Researcher: The site on this YraN family protein from Coriobacteriia combines an alanine-rich helix face, flanking charges and an open strand edge. A binder has to cover nonpolar surface while satisfying the polar groups beside it.

The target is: MEELHAKATSVAAKFLERRGYEVLGTEIDTDAGIVDILAIDDNEDIVLVDVTVSALPSEGQHASSLSRDQRERQAAYVLAGGLTEGRADCTVRFDEIALVIVKDNRGFLRHHINCLGTTD

The starting minibinder, 63 residues long, is: GPTRIVPIPVRFKGEDRVIRVKLDETTRLLKVFNFGKYIVLATLPEGAKNPRLIPIDIEEALN

A model of the two together, with the target as the first chain:
Amino acid sequence: MEELHAKATSVAAKFLERRGYEVLGTEIDTDAGIVDILAIDDNEDIVLVDVTVSALPSEGQHASSLSRDQRERQAAYVLAGGLTEGRADCTVRFDEIALVIVKDNRGFLRHHINCLGTTD
Amino acid sequence: GPTRIVPIPVRFKGEDRVIRVKLDETTRLLKVFNFGKYIVLATLPEGAKNPRLIPIDIEEALN
């Protein structure tokens, strides 16, 4: 499971790079858990991406178990730790990438942008 | 534009202190995260859809 998730995270990171994101890191430890992918989008927003992977189609759509507070703490931790490469402050977004792996390196990917919605 | 001063209680070197932070008057303070040497403000500027996070070094903010 961990090896599959690590591979899925690598695939997701490459997908984001092909879409013009700048990937700053993967599998980043924080005091609120691991951030799968930390990236910057084309608006220079900081994006925390949670990666889910499944070998069965119906399971690839499961929402992350992390609460909004935990994800927000992950973002704060990353920023306080200077992992955003010199940004003094930043707008933060939370995305999910779900991968479903079929056989023989076949699969599909869904990128759910801003999956936690707005805070207003 | 107009600003406001937001007092933020912190614990620094075992003592309760207050950091004074200047925010635009129309910016909401949603929550504060404390990491010991740093705090991070989660704010919402007027009209924004996503929060803006602002890290503050506690020692620098206290002088």

Modeller: All structures and binding outcomes here are computed predictions, with no experimental measurement behind them. Each mutant is compared with the template, meaning the best design so far, and every substitution is in the binder.

Researcher: Binder Phe33, in strand 3, rests against the target's helical Glu72, Arg73 and Ala76. What does F33L do?

Modeller: Predicted binding is weaker. The mutant has no reliable placement, so its contacts are unknown. Leucine probably covers this stretch of helix less well than a broad aromatic ring.

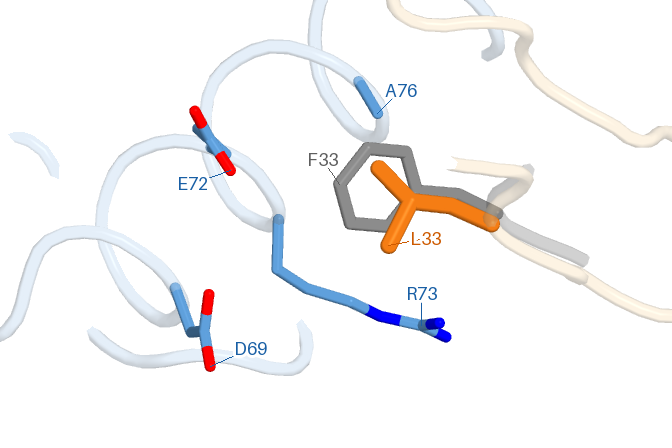
F33L is shown with target Asp69, Glu72, Arg73 and Ala76, with the old side chain gray, the new one orange and target residues blue. The close-ups each come from a single predicted structure, whose polar contacts are dashed; the text counts only contacts that most of the models share.

Researcher: On the same strand, Lys31 forms salt bridges with target Asp69 and Glu72. What about K31S?

Modeller: Predicted binding is about the same, and the template stays. Serine only grazes Glu72, so the salt bridges seem dispensable in this setting, perhaps because exposed charges are nearly as well satisfied by water.

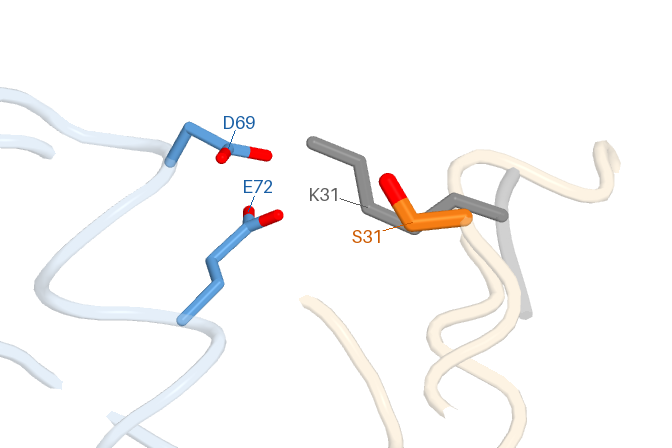
K31S is shown with target Asp69 and Glu72.

Researcher: Val40, in binder strand 4, meets target Ala76 and Ala80. How does V40F fare?

Modeller: It is predicted to destabilize the complex greatly, and no dependable pose emerges. Alanines let a partner approach the helix closely, so a space that suits valine may be too shallow for phenylalanine.

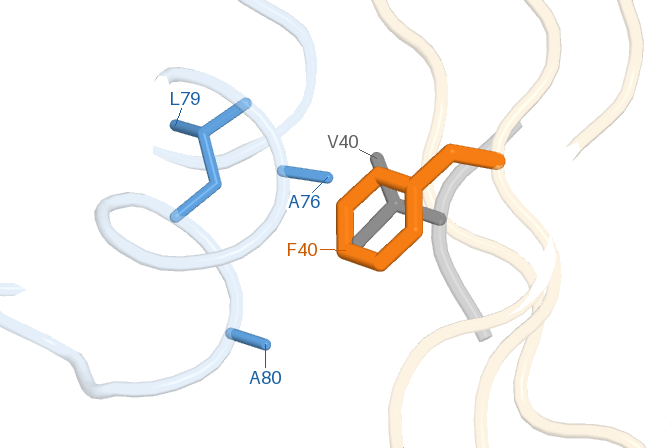
V40F is shown with target Ala76, Leu79 and Ala80.

Researcher: F33Y+L53A changes the ring lying on target Glu72, Arg73 and Ala76, along with Leu53 in binder strand 5. That leucine touches target Ala75, Ala76 and Val92, and its backbone hydrogen-bonds to that of Cys90. What happens?

Modeller: The pair gives weaker predicted binding, with no trustworthy geometry. One substitution adds a hydroxyl and the other removes nonpolar bulk, but this mutant alone cannot separate their effects.

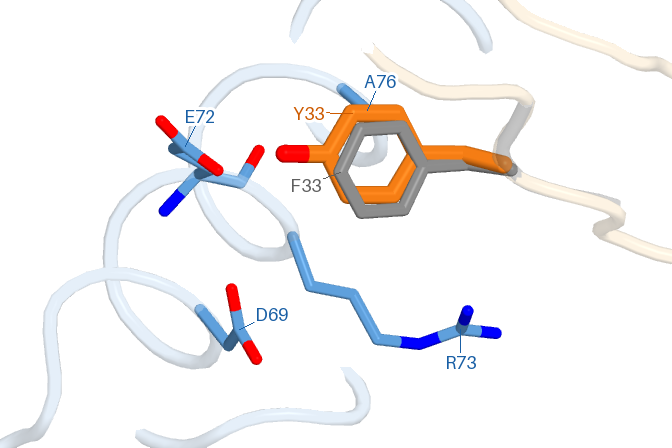
F33Y, from the double mutant laid onto the template's pose, is shown with target Asp69, Glu72, Arg73 and Ala76.

Researcher: Lys49, in a binder loop, lies against target Thr118. What follows from K49D?

Modeller: Predicted binding is much weaker, and the binder's position becomes uncertain. The threonine contact hardly explains so large an effect. Possibly the new negative charge is repelled by acidic target residues such as Asp120.

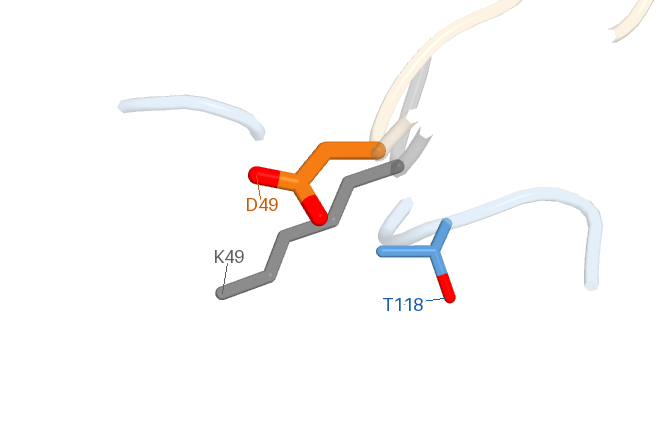
K49D, laid onto the template's pose, is shown with target Thr118.

Researcher: And L53A alone, shortening the side chain that reaches target Ala75, Ala76 and Val92?

Modeller: It is predicted to destabilize the complex, leaving no clear pose. Alanine can still make backbone hydrogen bonds, so the likely loss is nonpolar packing between the target's helix and strand. That could suffice to explain F33Y+L53A.

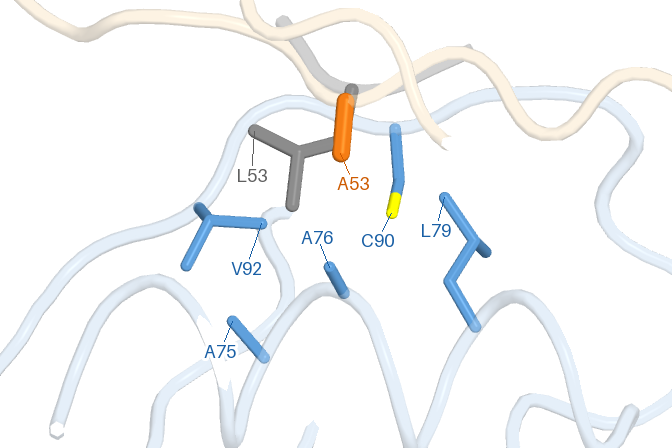
L53A, laid onto the template's pose, is shown with target Ala75, Ala76, Leu79, Cys90 and Val92.

Researcher: What does L53V do among those same target residues?

Modeller: Predicted binding is much weaker, again without a credible arrangement. Valine is larger than alanine yet fares worse, so size cannot be the whole story. Branching next to the backbone may crowd the paired strands while lacking leucine's reach.

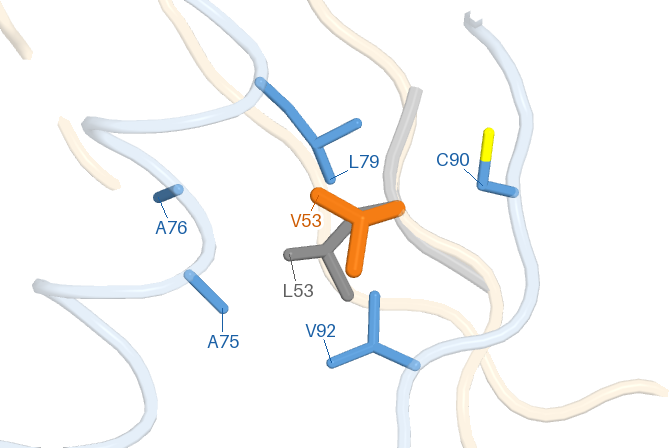
L53V is shown with target Ala75, Ala76, Leu79, Cys90 and Val92.

Researcher: Leu30, in binder strand 3, just brushes target Thr119. How does L30I compare?

Modeller: Predicted binding is essentially unchanged. Isoleucine sits more fully against Thr119, but this contact near the target's chain end apparently adds little. The template keeps leucine.

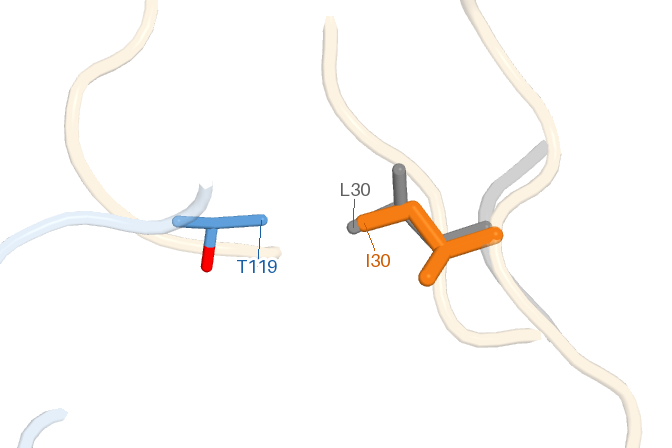
L30I is shown with target Thr119.

Researcher: Binder Arg28, in strand 3, has a glancing contact with target Asp120, as binder Leu44, in strand 4, has with target Thr119. What about R28L+L44R?

Modeller: The pair is predicted to stabilize the complex, and this mutant becomes the template. Leu28 has no persistent target contact, while Arg44 forms a salt bridge with Asp120. Position 44 may present a positive charge to that carboxylate better, although neither substitution is seen alone.

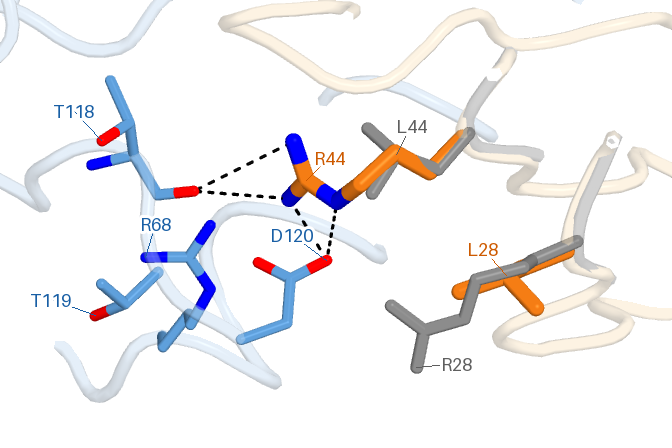
R28L+L44R is shown with target Arg68, Thr118, Thr119 and Asp120.

Researcher: F33Y+L53I alters the ring over target Glu72, Arg73 and Ala76, and the leucine beside target Ala75, Ala76 and Val92. What is the result?

Modeller: Predicted binding is far weaker than the template's, and the contacts cannot be read reliably. Isoleucine branches next to the backbone as valine does, which makes L53I my suspect, though the tyrosine confounds the comparison.

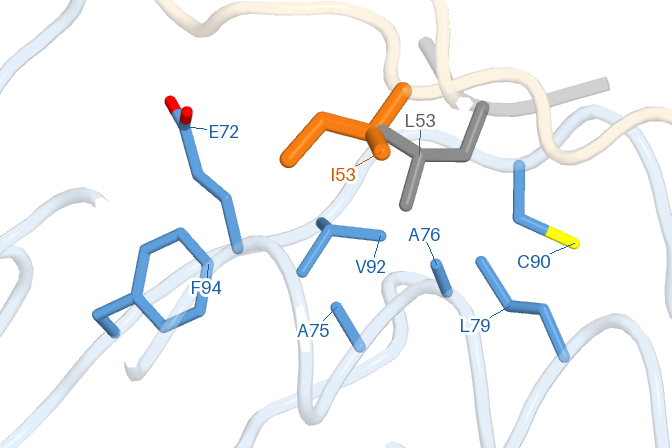
L53I is shown with target Glu72, Ala75, Ala76, Leu79, Cys90, Val92 and Phe94.

Researcher: L53T+P55M replaces that leucine and its strand 5 neighbour Pro55, which contacts target Leu79, Ala88 and Asp89. How does it do?

Modeller: It is predicted to destabilize the complex severely, with no settled binding mode. Threonine has valine's branching plus a polar hydroxyl, so it plausibly suits position 53 poorly. Methionine's share is unknown.

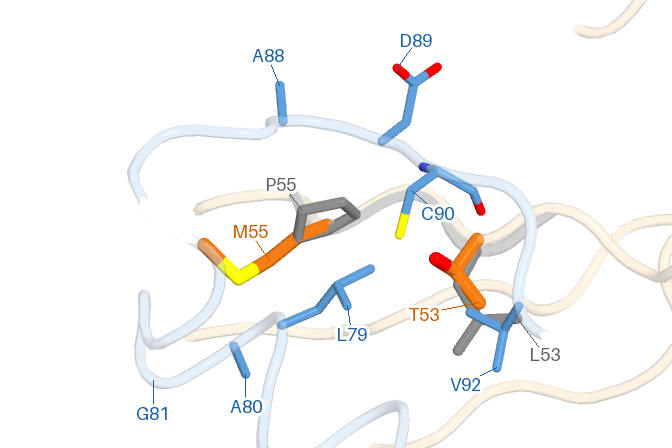
L53T+P55M, laid onto the template's pose, is shown with target Leu79, Ala80, Gly81, Ala88, Asp89, Cys90 and Val92.

Researcher: Ala42, in binder strand 4, makes no consistent contact with the target. What does A42L do?

Modeller: Predicted binding is stronger, and the substitution joins the template. Leu42 reaches target Glu72, while binder Leu53 loses its contact with target Ala76. The longer side chain probably fills spare room against the glutamate, whose methylene groups offer nonpolar surface.

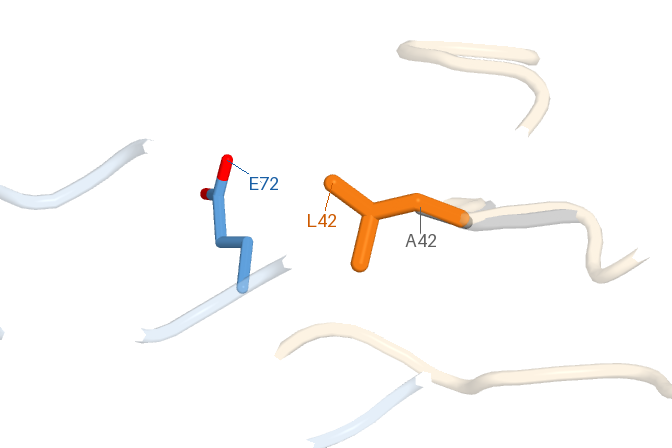
A42L is shown with target Glu72.

Researcher: Binder Lys31 still pairs with target Asp69 and Glu72. What happens with K31Q?

Modeller: This mutant shows weaker predicted binding. Glutamine keeps no steady hold on the target. Lost charge pairing is a tempting explanation, but serine also lacks the charge and is tolerated in the starting design. Either the lysine matters more in this template or glutamine has its own cost; the contacts don't say which.

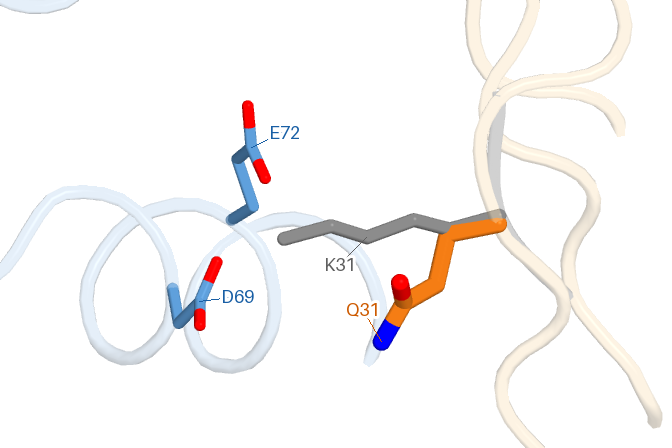
K31Q is shown with target Asp69 and Glu72.

Researcher: What about F33Y by itself, where phenylalanine covers target Glu72, Arg73 and Ala76?

Modeller: Predicted binding holds about level, so the template retains Phe33. Tyrosine covers the same residues, and binder Leu53 regains target Ala76. Alongside F33L, this suggests that the aromatic ring is what matters. It also points to position 53 in the double mutants containing F33Y, though their templates differ from this one.

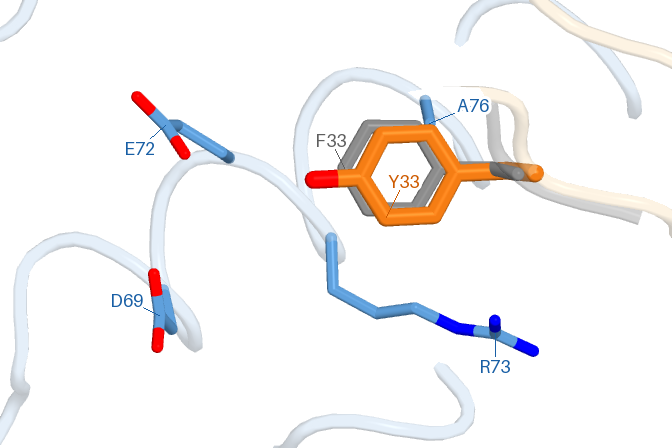
F33Y is shown with target Asp69, Glu72, Arg73 and Ala76.

Researcher: Binder Pro55 sits against target Leu79, Ala88 and Asp89. How does P55K fare?

Modeller: Predicted binding is much stronger, making this mutant the template. Lys55 lies along target Leu79, Ala80 and Ala88 and hydrogen-bonds to the backbones of Leu79 and Ala80. Its own backbone bonds to that of Ala88, while binder Leu53 gives up a contact with Leu79.

Proline has no backbone NH, so replacing it may extend the strand pairing. Lysine's ammonium group probably also suits the free carbonyls at the helix end. Methionine supplies an NH too, but Thr53 could mask any benefit in L53T+P55M.

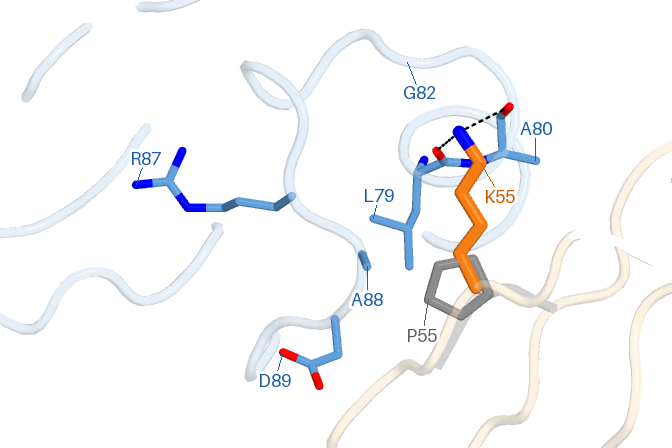
P55K is shown with target Leu79, Ala80, Gly82, Arg87, Ala88 and Asp89.

Researcher: Binder Leu28 has no regular target partner, and Arg44 pairs with target Asp120. What does L28R+R44K do?

Modeller: It leaves predicted binding much as it is, and the template stands. Arg28 makes no lasting contact, and Lys44 preserves the salt bridge. That fits the idea that a positive charge at 44 matters more than the residue at 28.

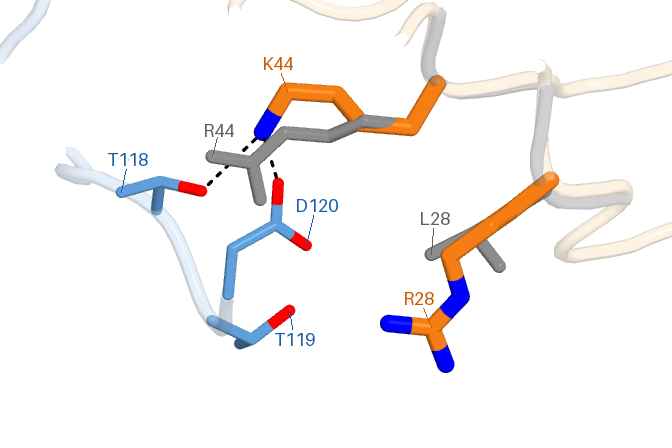
L28R+R44K is shown with target Thr118, Thr119 and Asp120.

Researcher: Which design ranks highest overall?

Modeller: The one carrying R28L+A42L+L44R+P55K, whose predicted binding is much stronger than the starting design's.

Its sequence is: GPTRIVPIPVRFKGEDRVIRVKLDETTLLLKVFNFGKYIVLLTRPEGAKNPRLIKIDIEEALN

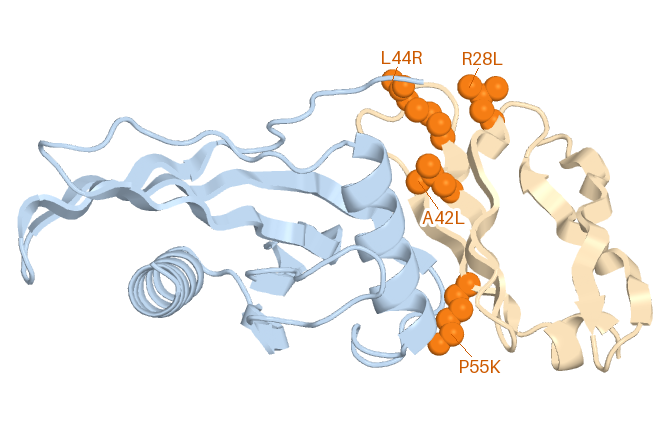
The whole final complex is shown with the target pale blue, the binder pale orange and side chains that differ from the start as orange spheres.

Researcher: So what does this target want from a binder?

Modeller: The predictions favor backbone pairing along the target's strand edge, with binder Pro51, Leu53 and Lys55 meeting target Val92, Cys90 and Ala88. They prefer leucine at 53 to reach between strand and helix, and lysine at 55 to engage the helix end.

Over the helix, they favor phenylalanine or tyrosine at binder position 33, a compact valine at 40 and leucine at 42. Binder Phe35 and Tyr38 also cover that helix, and binder Arg52 pairs with target Asp89, though no mutant tests these.

Around the acidic rim, they favor arginine or lysine at binder position 44 and keeping Lys49, with mixed evidence for Lys31. They argue against leucine at 33, a bulky ring at 40, aspartate at 49, glutamine at 31, proline at 55, and short or beta-branched side chains at 53.